The target is a nuclear transport factor 2 family protein from Actinomycetota, possibly a single domain of it, and the binder is a nanobody. All structures and outcomes here come from computation, and none has been measured.

Target: MAEPEIERLLARYCQRCDDGDWEAFAELFAVDARFVVMGRTSEGRAAIRAFLEGSMPPERRGKHLIAQSDVEVDASGDTAFAVTDFTFVAKVDGGYAITSAGRYHDDLRRDAGGEWRFARREIRFL

Starting nanobody: QVQLQESGGGLVQAGGSLRLSCAASGSISRIDGAGWYRQAPGKQREFVAISIGKNIDAAGSVKGRFTISRDNAKNTVYLQMNSLEPEDTAVYYCNVLYLAREYWGQGTQVTVSA

Folding the sequences together gives this model.
Amino acid sequence: MAEPEIERLLARYCQRCDDGDWEAFAELFAVDARFVVMGRTSEGRAAIRAFLEGSMPPERRGKHLIAQSDVEVDASGDTAFAVTDFTFVAKVDGGYAITSAGRYHDDLRRDAGGEWRFARREIRFL
Amino acid sequence: QVQLQESGGGLVQAGGSLRLSCAASGSISRIDGAGWYRQAPGKQREFVAISIGKNIDAAGSVKGRFTISRDNAKNTVYLQMNSLEPEDTAVYYCNVLYLAREYWGQGTQVTVSA
């Protein structure tokens, strides 16, 4: 069953990004993956890592919290897409706040070794 | 409610420069992200430039010529447009991310004559 492995991939994105573990973060993406935010596309692991690392310097880090994903695995069992609501909680003056929220639209692909990876992630804010 | 007002568009000769401004008004305490987009007649809106976190980037067709910047004290986003070409003719829209919401301006026309 692909869905538990897909859910682990989605959770790992959040944790690795939040921890600044950029090498392990980049491995969640297929080598030819695309990452889309506000109409900008990053292509490939290096570009995706560089964009997310630049967007998340240590002083801006917090916690990505995701809801249960709506996952659809195709008949081949080798591709899927997922739609996941997210919130991002960060420390602000006087406490914590939701500083980002929206929806991930994901194309997912299982590689030759059986590992699920992002083929494409698009962030759509509220 | 946040509202965005673009300005600085107009007619310019090829090779010229323009600076677009996008002033955010209303109850806004910060800009979490900003972007510029453009739409020529009969075409889809396309990405021009983005500023989010430490990232500043521009679309390949304008890279090196257009630069996005922000003045956080004025809640204003800028697009410096240099070495303009007739292909840059479009309506330019600013986009601001504030507290998880995207806000869009009404657009400003840029026309580049040969």

Residues are numbered sequentially along each chain, not by an antibody scheme. The site on the target includes a helical stretch around F51, G54, S55, E59 and R60, the V37 to R40 segment, a strand from A97 to A101, and the terminal F125 and L126. Every mutation is in the nanobody, and each variant is compared with the parent, the best design so far.

What does G33->M/K54->R do? It is expected to enhance affinity and becomes the parent. In CDR1, glycine only grazes target M38, whereas methionine packs against target M38 and F125. In CDR2, arginine keeps lysine's backbone hydrogen bond to target G54 and its contact with target P57, and adds a salt bridge to target E59. Either mutation could account for the gain.

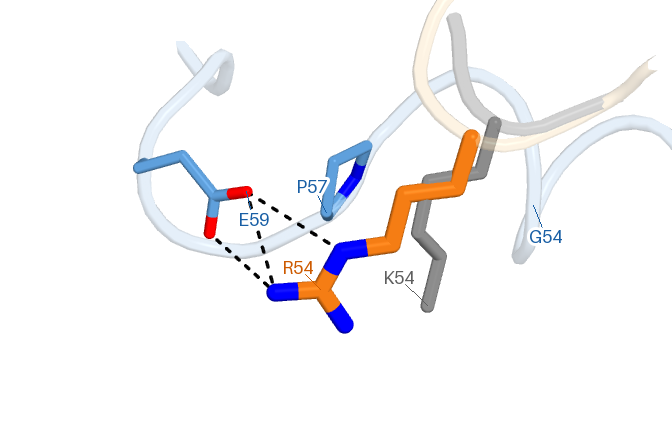
K54->R beside target G54, P57 and E59, with the old side chain gray, the new one orange and the target blue. In every panel, a dashed line is a polar contact in that particular model; the text counts only contacts that most of the models share.

How does G53->K/L99->D fare? It is predicted to be strongly deleterious. In the parent, G53 of CDR2 lies lightly against the target's helical stretch, and L99 of CDR3 skims target A97 to T99. The variant cannot be docked with confidence, so crowding by lysine near target R60 is only a guess.

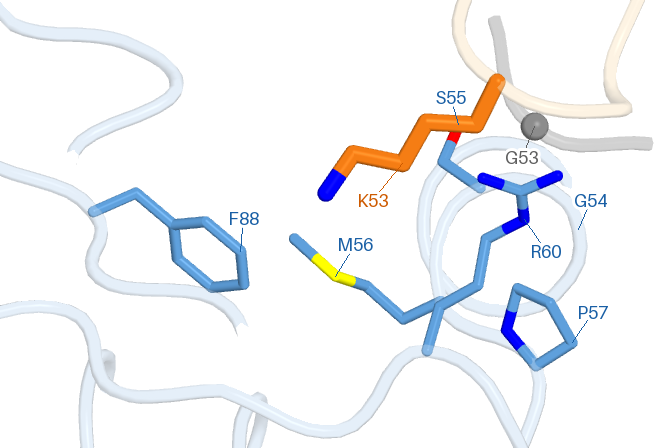
G53->K with target G54, S55, P57 and R60.

What follows from I52->T? Affinity is expected to fall. Isoleucine in this CDR2 position packs on target S55, and threonine touches target F51 as well. The contacts do not explain the loss, though a smaller, polar side chain may suit these partly hydrophobic surroundings less.

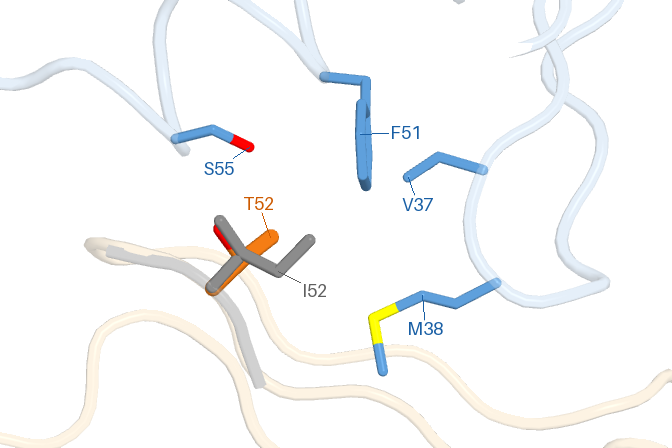
I52->T with target M38, F51 and S55.

What about N95->D/L99->T in CDR3? The pair is predicted to be neutral, and the parent stays. Position 95 only brushes target M38 before and after, and position 99 remains loosely beside target I98 and T99. Both seem peripheral enough to tolerate these replacements.

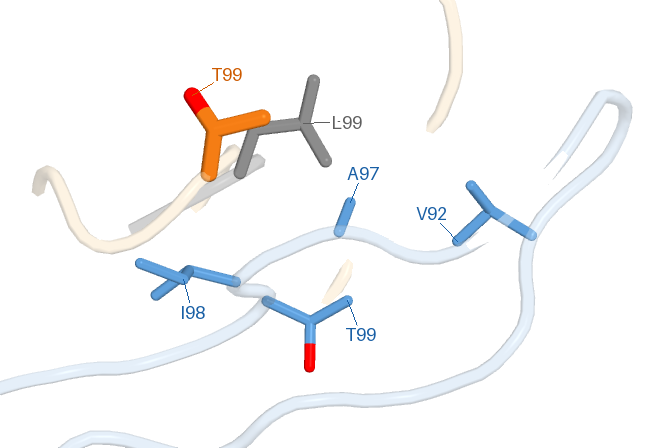
L99->T with target A97, I98 and T99.

How does the nanobody respond to D32->L/I50->G? A large drop in affinity is expected. D32 of CDR1 sits near target R60 and T99, while I50 of CDR2 packs on target M38. The variant has no reliable modelled pose. Losing a charge near arginine and removing a packing side chain are both plausible causes.

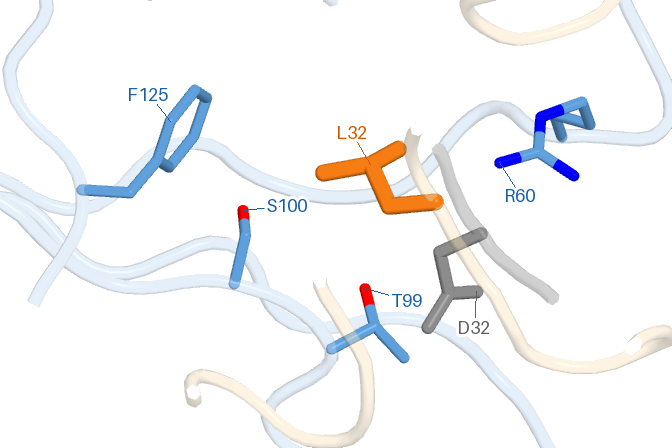
D32->L with target R60, T99 and F125.

What is the effect of R54->V/D57->L in CDR2? The prediction is strongly deleterious. Valine keeps the backbone bond to target G54, and leucine packs on target R40 and F51. However, two salt bridges disappear, from R54 to target E59 and from D57 to target R40. The added hydrophobic contact apparently cannot replace them, though their separate worth is unknown.

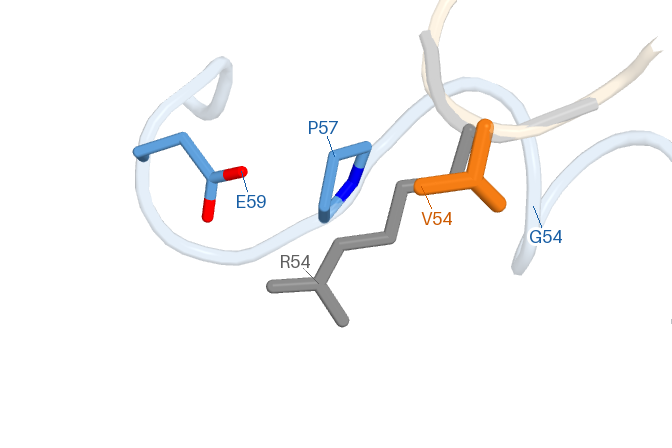
R54->V with target G54, P57 and E59.

Where does L97->F lead? This CDR3 mutation is predicted to be beneficial and is carried forward. Leucine packs on target F125, while phenylalanine reaches both that residue and target M38. Binder I52 also gains contact with target M38, and binder A100 with target I98. The larger ring probably fills this hydrophobic patch more completely.

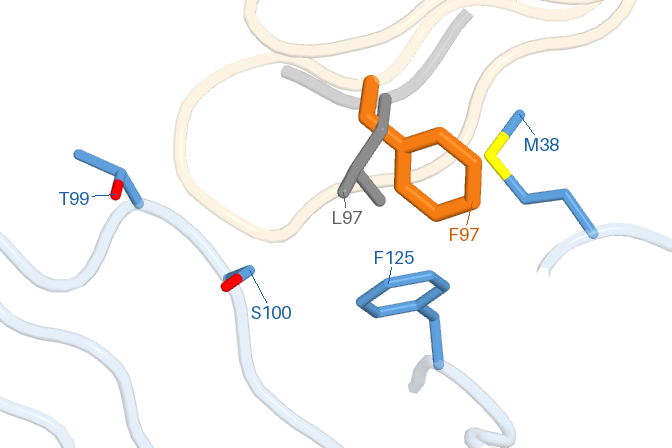
L97->F with target M38 and F125.

What does R54->W change? It is expected to reduce affinity. Tryptophan retains the backbone bond to target G54 and packs on target P57 and P58, but offers target E59 a hydrogen bond in place of a salt bridge. Charge seems to matter more here than extra surface.

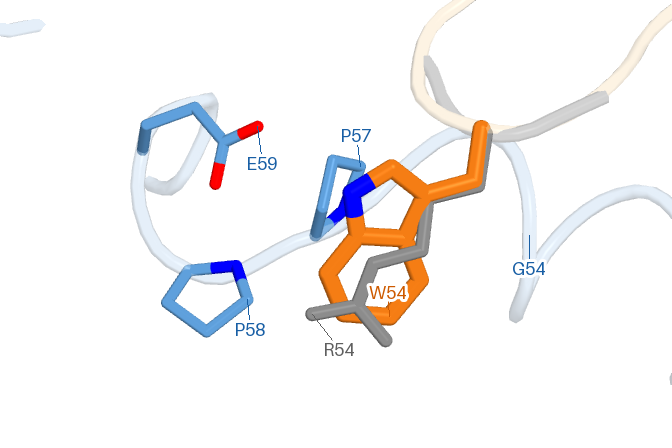
R54->W with target P57, P58 and E59.

How does G53->H/L99->I compare with the parent? It is predicted to be highly deleterious. Histidine packs against target R60 and hydrogen bonds to it, while position 99 stays marginal. Two hydrogen bonds involving backbone are lost, from binder D32 to target R60 and from binder R54 to target G54. Histidine may disturb the fit, though the pair leaves that unproven.

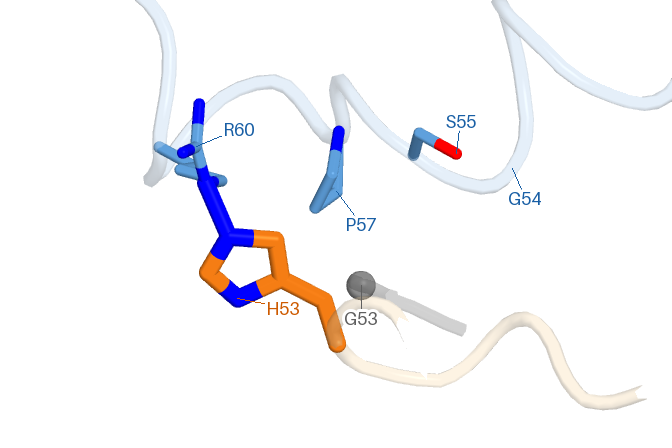
G53->H with target G54, S55, P57 and R60.

What comes of S29->T in CDR1? Expected affinity is essentially unchanged, and the parent is kept. Serine hydrogen bonds to target D93, whereas threonine hardly reaches it, suggesting that this bond contributes little.

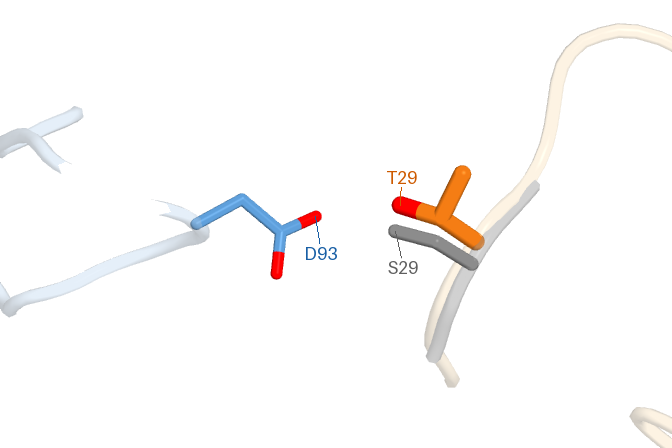
S29->T with target D93.

What happens with G53->D? It is expected to reduce affinity sharply. Aspartate packs on target S55 and P57 and forms a salt bridge with target R60. Yet binder D32 loses its hydrogen bond to that arginine, and the positive charge of binder R30 ends up close to it. All three replacements of G53 occur in poor variants, and this one stands alone, suggesting that the position needs glycine's small size or backbone freedom.

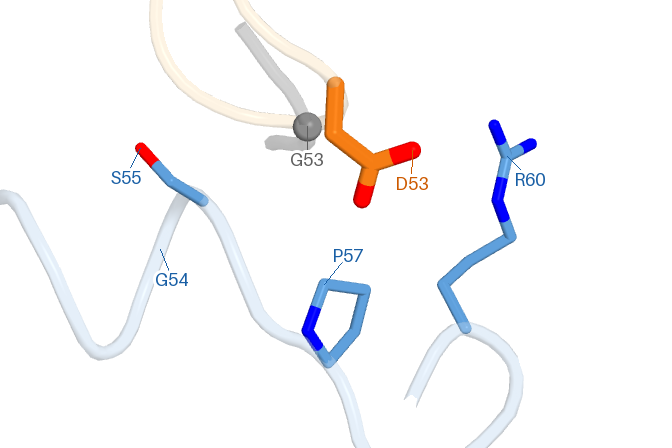
G53->D with target S55, P57 and R60.

How does M33->F turn out? It is predicted to be deleterious. The ring keeps methionine's contacts with target M38 and F125 and adds target S100, but binder R30 again approaches the like charge of target R60. Flexible methionine may fit more easily beside binder F97.

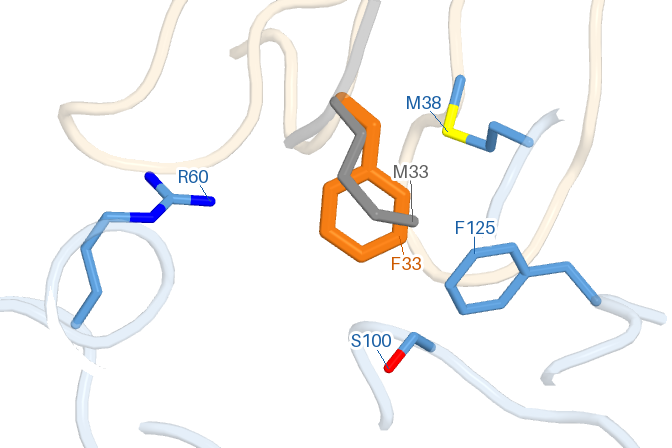
M33->F with target M38, S100 and F125.

What does L99->V/E102->R do in CDR3? Lower affinity is expected. Glutamate only grazes target L126, while arginine hydrogen bonds to the backbone of target F125. Valine has just a faint contact with target I98. Elsewhere, some contacts appear, but binder D32, M33 and A100 lose theirs with target R60, M38 and I98, respectively. Neither mutation can be singled out.

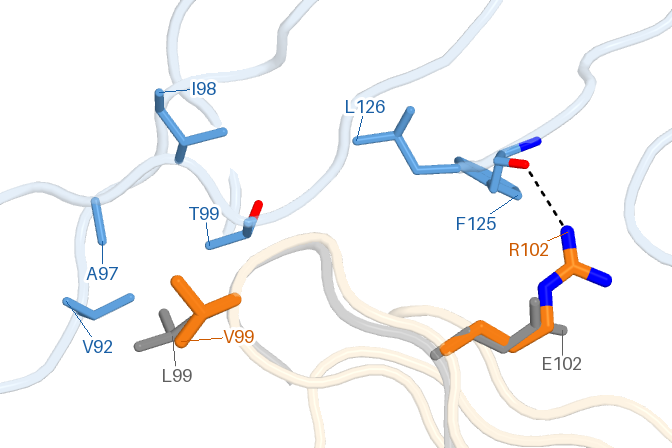
L99->V/E102->R with target I98, F125 and L126.

What is the result of E102->Q? It is predicted to be beneficial, giving a new parent. Glutamine turns a glancing contact into a hydrogen bond with the backbone of target L126. Its amide can donate a bond that glutamate cannot, and it may also avoid repulsion from the end of the target chain.

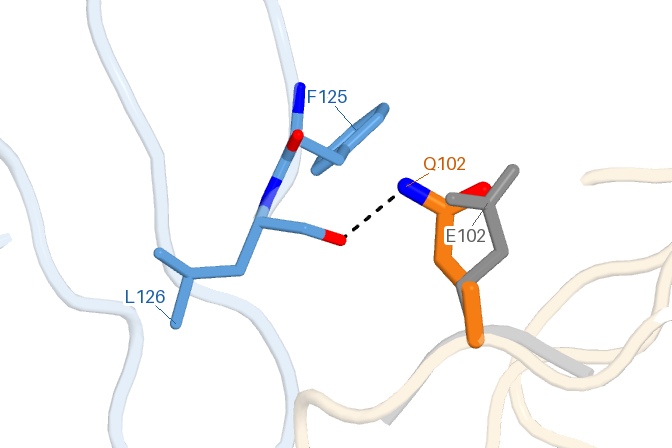
E102->Q with target F125 and L126.

How does I50->H perform? This mutation is expected to reduce affinity. Histidine packs on target M38 as isoleucine does, but binder M33 and Y37 both stop doing so. A polar ring probably unsettles the hydrophobic cluster around that methionine.

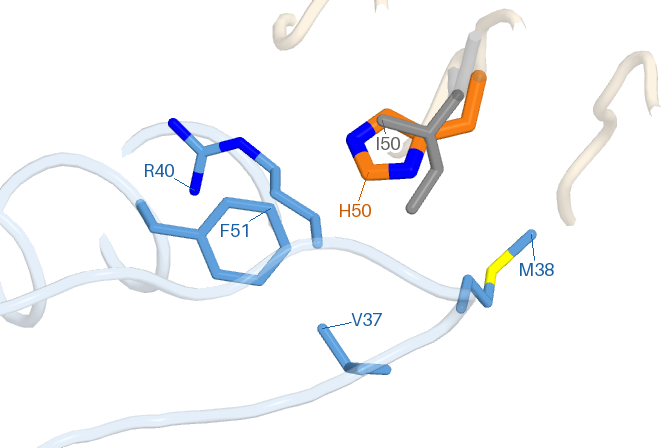
I50->H with target M38, R40 and F51.

What does N55->V/I56->E bring to CDR2? It is expected to enhance affinity and is adopted. Valine gives up asparagine's hydrogen bonds to target S55 and the backbone of target F51, but packs on both and on target G54. Binder I50 and I52 gain contact with target F51, while binder M33 and I52 lose target M38. Position 56 has no stable target contact in either form, so hydrophobic packing is a likely explanation, although glutamate could help indirectly.

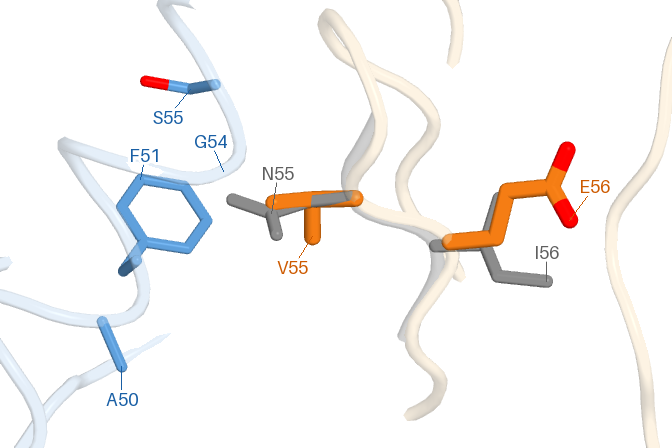
N55->V/I56->E with target F51, G54 and S55.

The best design overall carries G33->M/K54->R/N55->V/I56->E/L97->F/E102->Q. Its modelled interface is confident, and its predicted affinity is far above that of the start.

Final nanobody: QVQLQESGGGLVQAGGSLRLSCAASGSISRIDMAGWYRQAPGKQREFVAISIGRVEDAAGSVKGRFTISRDNAKNTVYLQMNSLEPEDTAVYYCNVFYLARQYWGQGTQVTVSA

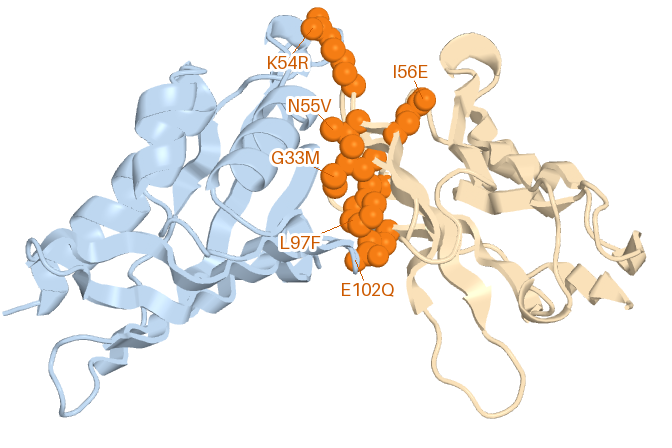
The final complex, with the target pale blue, the nanobody pale orange and the mutated side chains as orange spheres.

For this target, the predictions favor hydrophobic packing flanked by matched charges. Target M38 and F125 are best covered by aromatic F97 and flexible M33, with framework Y37 also holding target M38. The surface around target F51 suits aliphatic side chains at binder positions 50, 52 and 55. Binder R54 supplies a positive partner for target E59, and binder D57 a negative one for target R40, on which framework F47 packs. Binder A100 bonds to the target strand through its backbone, and position 102 does best with a neutral hydrogen bond donor.

Binder positions 29, 95 and 99 appear to tolerate modest changes. The predictions argue against replacing G53, putting polar residues at 50 or 52, placing phenylalanine at 33, or trading the salt bridges for hydrophobic contact. A new contact can still come with lower predicted affinity when its neighbors lose theirs.